# Side-chain swaps in an antibody against a DUF2188 protein

The target is a DUF2188 domain-containing protein from Comamonadaceae: MITKPSWTQETLEQTPWAKEFKKEAPVSYATAIRYALEDRLEVIIEHTTETGEPQWVVRVLDDPSFWMDAVPTKAAAVQLSREMGWKIV

The starting antibody Fv, with heavy (HC) and light (LC) chains each numbered sequentially: VH: QVQLQQSGPRLVRPSQTLSLTCAISGDSSSSSRILWSWIRQSPSRGLEWLGRTLWDDGSSNKYAVSVESRITVNPDTSRNQFTLQLNSVTPEDTALYYCARGEVSTETRKYFEYWGQGTLVTVSS VL: QSALTQPASVSGSPGQSITISCTGTSSDVGGSDSVHWYQQHPDKAPKVLLYEVSKRPSGVSSRFSGSKSGNTASLTISGLQAEDQADYHCQSFSPRAGRVFGGGTKLTVL

Computed backbone of the complex, before any changes:
Amino acid sequence: MITKPSWTQETLEQTPWAKEFKKEAPVSYATAIRYALEDRLEVIIEHTTETGEPQWVVRVLDDPSFWMDAVPTKAAAVQLSREMGWKIV
Amino acid sequence: QVQLQQSGPRLVRPSQTLSLTCAISGDSSSSSRILWSWIRQSPSRGLEWLGRTLWDDGSSNKYAVSVESRITVNPDTSRNQFTLQLNSVTPEDTALYYCARGEVSTETRKYFEYWGQGTLVTVSS
Amino acid sequence: QSALTQPASVSGSPGQSITISCTGTSSDVGGSDSVHWYQQHPDKAPKVLLYEVSKRPSGVSSRFSGSKSGNTASLTISGLQAEDQADYHCQSFSPRAGRVFGGGTKLTVL
Repeated sequence: MITKPSWTQETLEQTPWAKEFKKEAPVSYATAIRYALEDRLEVIIEHTTETGEPQWVVRVLDDPSFWMDAVPTKAAAVQLSREMGWKIV
Repeated sequence: QVQLQQSGPRLVRPSQTLSLTCAISGDSSSSSRILWSWIRQSPSRGLEWLGRTLWDDGSSNKYAVSVESRITVNPDTSRNQFTLQLNSVTPEDTALYYCARGEVSTETRKYFEYWGQGTLVTVSS
Repeated sequence: QSALTQPASVSGSPGQSITISCTGTSSDVGGSDSVHWYQQHPDKAPKVLLYEVSKRPSGVSSRFSGSKSGNTASLTISGLQAEDQADYHCQSFSPRAGRVFGGGTKLTVL
């Protein structure tokens, strides 16, 4: 069984992901933190062109319009999810 | 076309376990991105999502906080059905119970598209 | 109590426009574009009307439109018809609570 990171809000907010999210999407930041604090956040990784550029998005399974991140490659999306402890579905 | 047919008792005594079954028929996807859910409706609380399964061994189940200590949703792929068990019921659990299917994909709509017919369950002595 | 606040009832006459509000918080309605609306006629299961705030499934009349501002989503029905008399439910998502619904709004067509 894969061990997930044990986040507190303080430790989570110090991650590079959280710092970048807060900078780029301050209105949604509180929601992103609440999702990332879930014990078993489940995500899906999908390719999209919705932004006008090909990107790979990490979507919350139960709230798929919410993007935890959008990155240039699938490998980067997978790596981020593993580092943050999100279960890829 | 997907059809959801519910079954189970309509009267349950306080402290007992409420058990309902939702049978799935018709043209269905076996994608792991389909959420099979239970939702209930009462006059005082309206619609209330209870939990869902991803049609796996139950390792990805998620439940509403209000019931998470008492609820289990079990997929049964061999019988093409899934079940709700709600333990230790009280009269506050009296409601019309629905099973529902939602799909989670950017190319398909992500709402509860298919609903069972509803089962009114009364919890009373 | 329901997680999202809707007016208990709304009424209008045929041909009028009405709006039903759905108010949540920054962690659900305000933080998510996954706001859905369902129409429910008596003794029937709910049926999706709008998804992702303003999108209409195939077969849903353009008389139904949706919007969101801050923590409030709105359903607008223009050209009210007798068949629009029903209950209307909003749904959003919340990180801890999962999928959350409003308390429902009974629309009466006078």

Every structure and outcome here is computed; none comes from measurement.

## Step 1: LC S to R at position 34, F to K at position 93

Do positive charges in CDR-L1 and CDR-L3 help? The starting design has no reliable pose, so its contacts are unknown.

Computed binding goes down, and the pose remains uncertain. The start stays the running best.

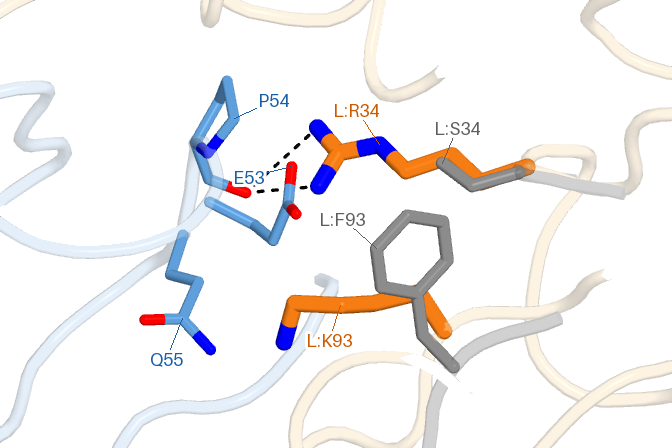
LC R34 and K93 (orange) replace S34 and F93 (gray, overlaid on the new pose), with target E53, P54 and Q55 in blue. Dashes in these pictures mark polar contacts in a single prediction; the text follows the consensus of the predictions, so the two can differ.

## Step 2: HC T to Y at position 106, K to F at position 110; LC P to W at position 95

What do aromatic rings in CDR-H3 and CDR-L3 do?

The variant is predicted to bind worse. Rings can bury much surface, but no dependable interface emerges.

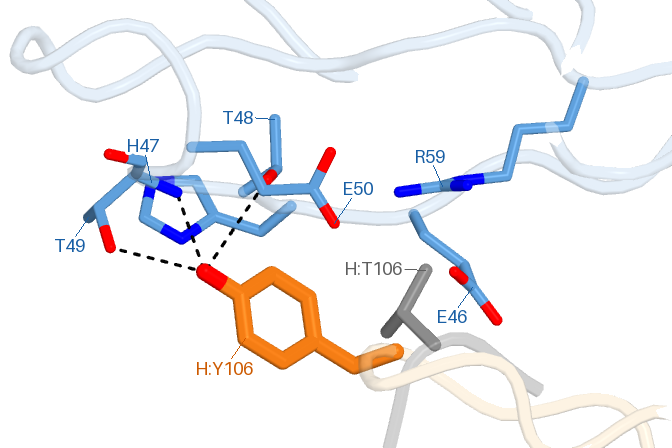
HC T to Y at position 106, with target E46 through E50 and R59.

## Step 3: LC F to E at position 93, S to G at position 94, P to F at position 95

Does an acidic, more flexible CDR-L3 suit the target?

Predicted binding is weaker. Adding glycine and removing proline may loosen the loop, though no trustworthy contacts confirm this.

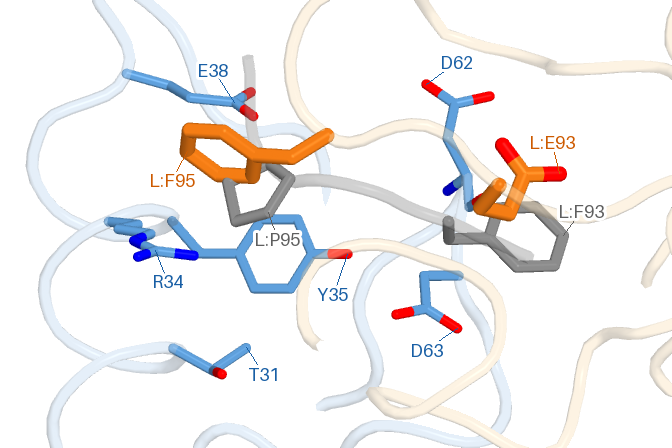
LC E93 and F95 replace F93 and P95, with target R34, Y35, E38 and D62.

## Step 4: LC G to R at position 31, S to T at position 54, P to F at position 95

What happens when all three LC loops gain bulk?

The modelled interaction gets weaker, and the placement is too uncertain to say why.

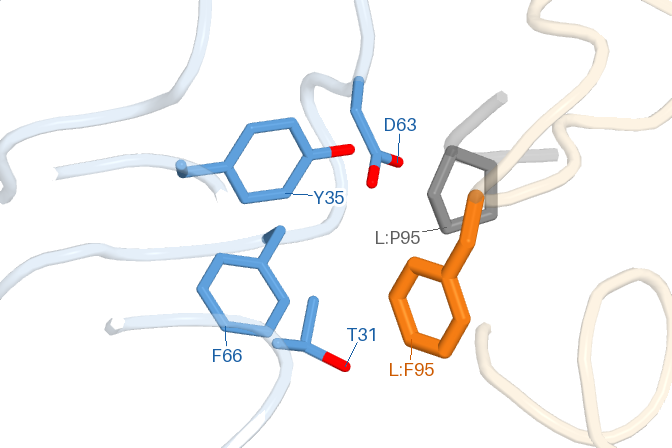
LC P to F at position 95, old binder overlaid, with target T31, Y35, D63 and F66.

## Step 5: HC S to L at position 60; LC F to K at position 93

How does a greasier CDR-H2 combine with a more positive CDR-L3?

The pair is predicted to be deleterious. Neither new side chain has a clear partner.

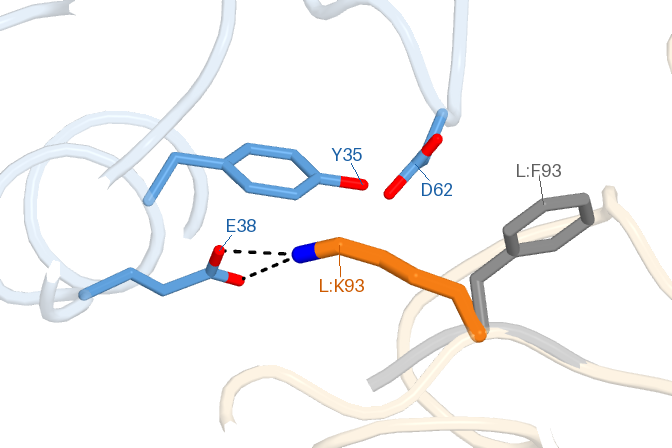
LC F to K at position 93, old binder overlaid, with target Y35, E38 and D62.

## Step 6: HC R to G at position 33, T to M at position 106; LC F to R at position 93

What if CDR-H1 loses an arginine, CDR-L3 gains one and CDR-H3 takes a methionine?

Computed binding goes down. Without a settled pose, the cause stays open.

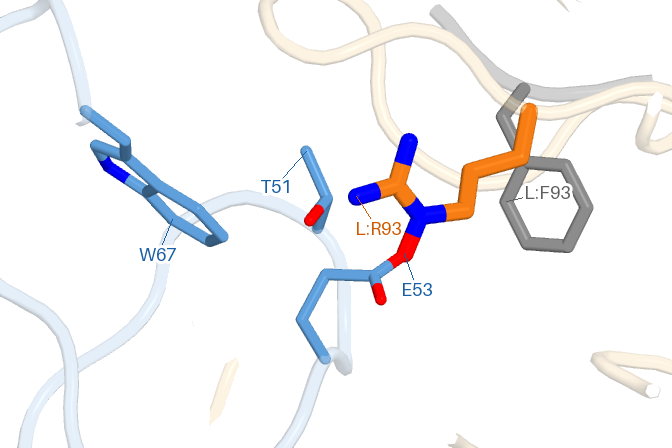
LC F to R at position 93, old binder overlaid, with target T51, E53 and W67.

## Step 7: LC F to K at position 93

How does this lysine fare alone?

It is predicted to bind worse than the running best. Contacts remain unknown, but this isolated swap suggests that a flexible, charged side chain suits the position poorly.

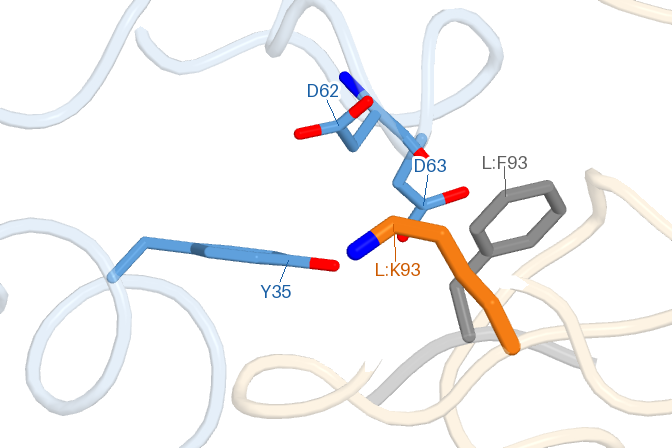
LC F to K at position 93, with target Y35, D62 and D63.

## Step 8: HC L to H at position 35, S to T at position 60; LC R to A at position 99

What comes of a more polar CDR-H1, an extra methyl in CDR-H2 and one less charge in CDR-L3?

Predicted binding is weaker, with no firm geometry to explain it.

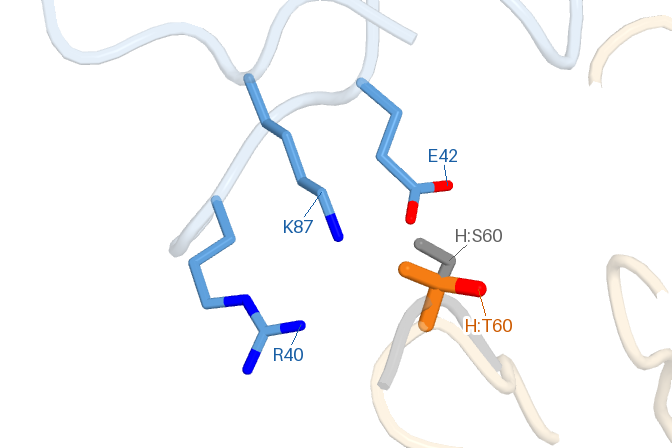
HC S to T at position 60, with target R40, E42 and K87.

## Step 9: HC R to H at position 52; LC G to M at position 31, F to K at position 93

Does the lysine behave differently alongside swaps in CDR-H2 and CDR-L1?

The modelled interaction again gets weaker, and the pose stays unresolved. The lysine may contribute, given its effect alone.

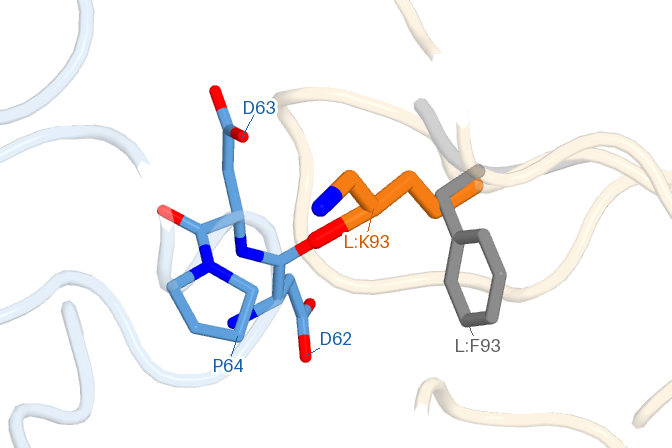
LC F to K at position 93, old binder overlaid, with target D62, D63 and P64.

## Step 10: HC L to F at position 35; LC F to R at position 93

What if CDR-H1 gains a ring while CDR-L3 trades one for arginine?

This combination is predicted to be deleterious, for reasons the uncertain pose cannot reveal. The start is still the running best.

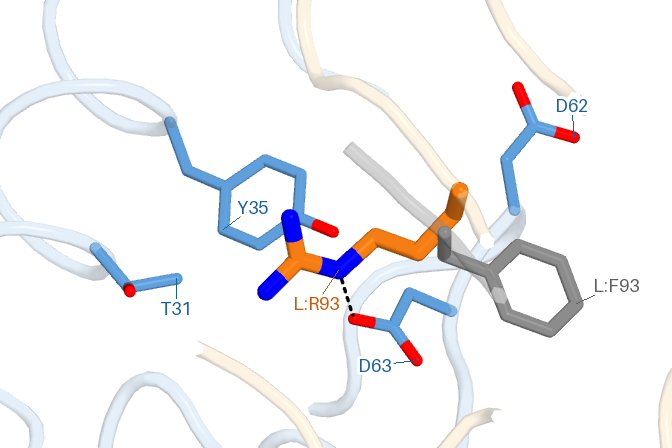
LC F to R at position 93, with target T31, Y35, D62 and D63.

## Step 11: HC W to L at position 36; LC F to Y at position 93

What follows from shrinking a CDR-H1 residue and adding a hydroxyl to the CDR-L3 ring? Neither old residue has known contacts.

Computed binding goes up sharply, and both swaps enter the running best. A credible pose appears, with LC Y93 lying against target D62 and D63. HC L36 makes no lasting target contact. Tyrosine may suit this polar loop, or leucine may reshape the binder from within; their effects cannot be separated.

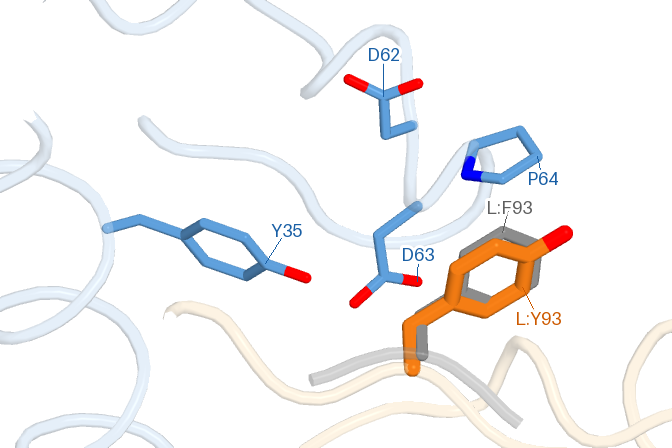
LC F to Y at position 93, with target Y35, D62, D63 and P64.

## Step 12: HC R to K at position 52; LC Y to F at position 93

Do two conservative swaps matter? HC R52 forms salt bridges with target E42 and D62, while LC Y93 rests on target D62 and D63.

Predicted binding is far weaker, so neither is kept. The pose becomes unreliable. Lysine may fail to span two acids as arginine's broad tip does, and phenylalanine may fit the acidic loop poorly.

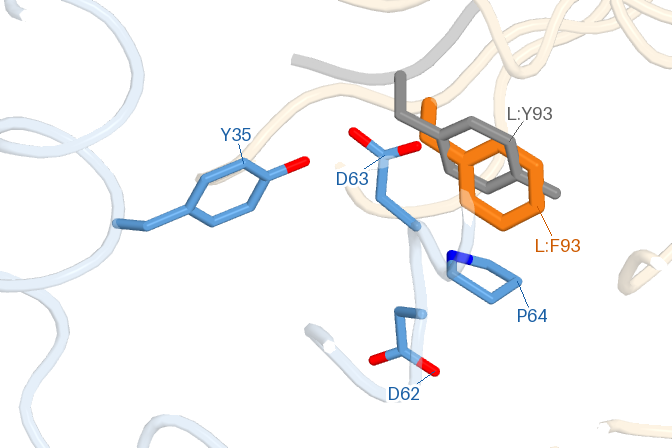
LC Y to F at position 93, with target Y35, D62, D63 and P64.

## Step 13: HC R to H at position 109; LC G to L at position 31, Y to V at position 93

How much do these three residues matter? HC R109 pairs with target E50 but sits near the like-charged target R59. LC G31 grazes target T31 and F66, and LC Y93 meets the two aspartates.

The set is predicted to be roughly neutral, and the running best stands. HC H109 has no steady partner, LC L31 touches target V27, and LC V93 still lies against target D62 and D63. Elsewhere, hydrogen bonds to target S65 vanish while others form to target K87 and L61. Gains may offset losses, and tyrosine's hydroxyl seems dispensable in this combination.

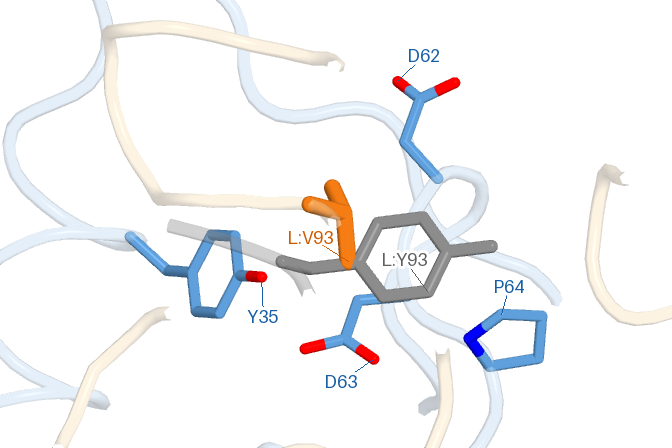
LC Y to V at position 93, with target Y35, D62, D63 and P64.

## Step 14: HC T to S at position 108; LC S to T at position 32, S to D at position 94

What do small polar swaps across three loops do? LC S32 hydrogen-bonds to target D63; the other two lack stable target contacts.

The design is predicted to bind better and becomes the running best. LC T32 keeps that bond, while HC S108 and LC D94 have no steady partners. Hydrogen bonds appear from HC S59 to target K87 and from LC S26 to target R34, as HC R109 loses its salt bridge. The benefit may be indirect, through a shift in how the loops sit.

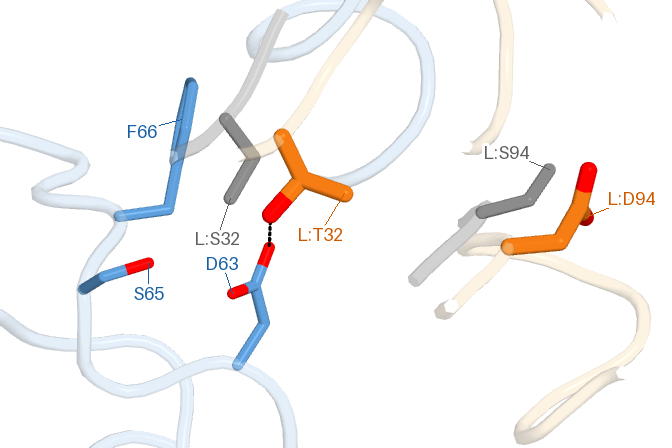
LC T32 and D94 replace serines, with target D63, S65 and F66.

## Step 15: HC K to I at position 110

What happens when a CDR-H3 lysine with no consistent target contact gives way to a hydrophobic residue?

The modelled interaction gets stronger, and the swap is carried forward. HC I110 settles against target P64, while HC S108 now hydrogen-bonds to target R59 and touches target P64 and S65. Isoleucine probably complements proline's nonpolar ring and helps seat the loop.

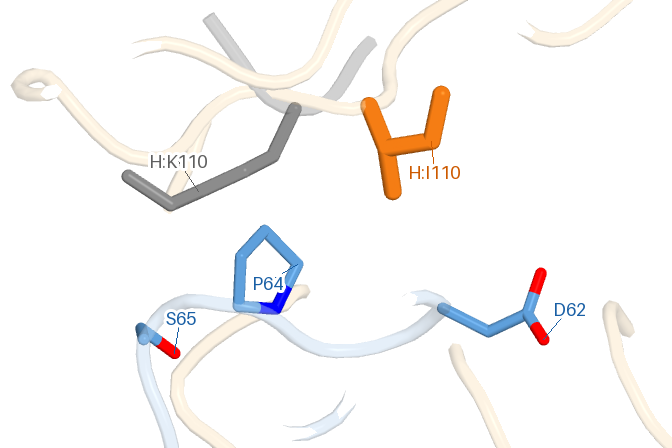
HC K to I at position 110, with target D62, P64 and S65.

## Step 16: HC R to E at position 33

What does reversing a charge in CDR-H1 do? HC R33 hydrogen-bonds to the backbone of target V89.

Computed binding goes down steeply, leaving the running best unchanged. HC E33 only brushes target V89, although HC L54 and V104 gain contact with target L61. Glutamate cannot donate arginine's hydrogen bond, and may be repelled by the end of the modelled target chain at V89.

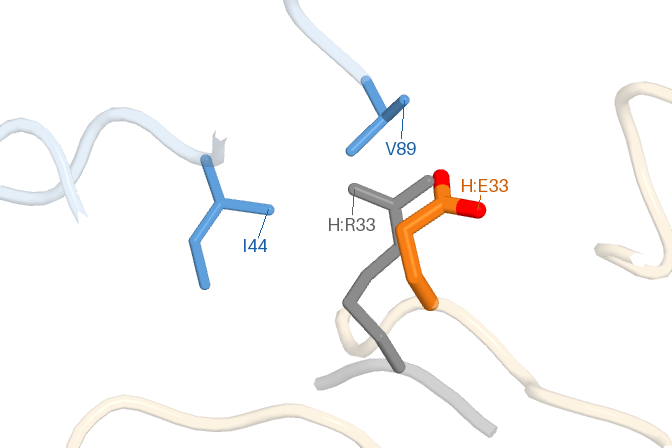
HC R to E at position 33, with target I44 and V89.

## Step 17: LC V to T at position 53, P to I at position 95

How do a more polar CDR-L2 and a less constrained CDR-L3 fare? LC V53 has no regular target partner, while LC P95 nestles against target R34 and Y35.

The variant is predicted to bind far worse and is dropped. LC T53 gains no steady contact, and LC I95 touches both helix residues plus target E38. These contacts do not explain the loss; perhaps proline holds its loop in shape, though either swap could be responsible.

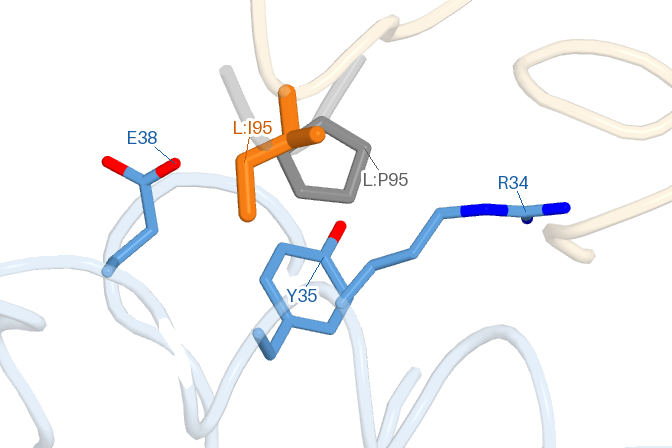
LC P to I at position 95, with target R34, Y35 and E38.

## The resulting design

The overall best, from step 15, carries HC L36, S108 and I110 with LC T32, Y93 and D94. It has a confidently modelled interface and is predicted to bind far better than the start.

Its sequence: VH: QVQLQQSGPRLVRPSQTLSLTCAISGDSSSSSRILLSWIRQSPSRGLEWLGRTLWDDGSSNKYAVSVESRITVNPDTSRNQFTLQLNSVTPEDTALYYCARGEVSTESRIYFEYWGQGTLVTVSS VL: QSALTQPASVSGSPGQSITISCTGTSSDVGGTDSVHWYQQHPDKAPKVLLYEVSKRPSGVSSRFSGSKSGNTASLTISGLQAEDQADYHCQSYDPRAGRVFGGGTKLTVL

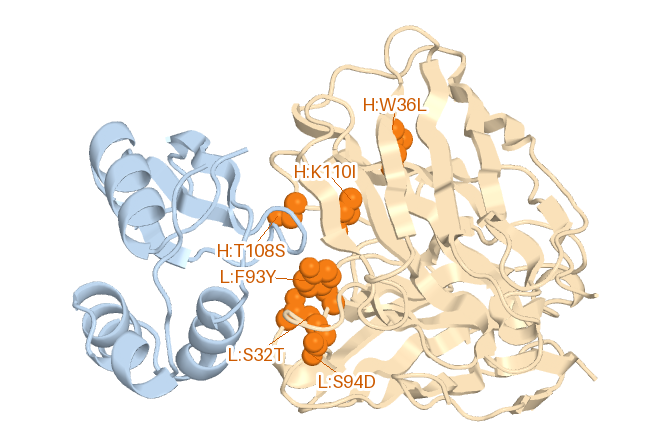
The final complex, with the target pale blue, the binder pale orange and side chains differing from the start as orange spheres.

## What this target wants from a binder

The predictions favor arginines facing the target's acids: HC R52 at E42 and D62, LC R99 at D62, and LC R96 at E38. These roles are inferred from contacts, whereas a single swap supports HC R33 over glutamate beside target V89.

Around target L61 and P64, they favor aliphatic side chains: HC L35, V104 and, with the clearest evidence, I110. Small hydroxyl residues supply hydrogen bonds, from LC T32 and S34 to target D63 and from HC S108 to target R59. LC position 93 covers target D62 and D63 with tyrosine, or with valine in one combination, both alongside HC L36.

The predictions argue against glutamate at HC position 33 and, at least in the starting design, lysine at LC position 93. More tentatively, because those swaps come in groups, they discourage other charges at LC position 93 and replacing HC R52 or LC P95.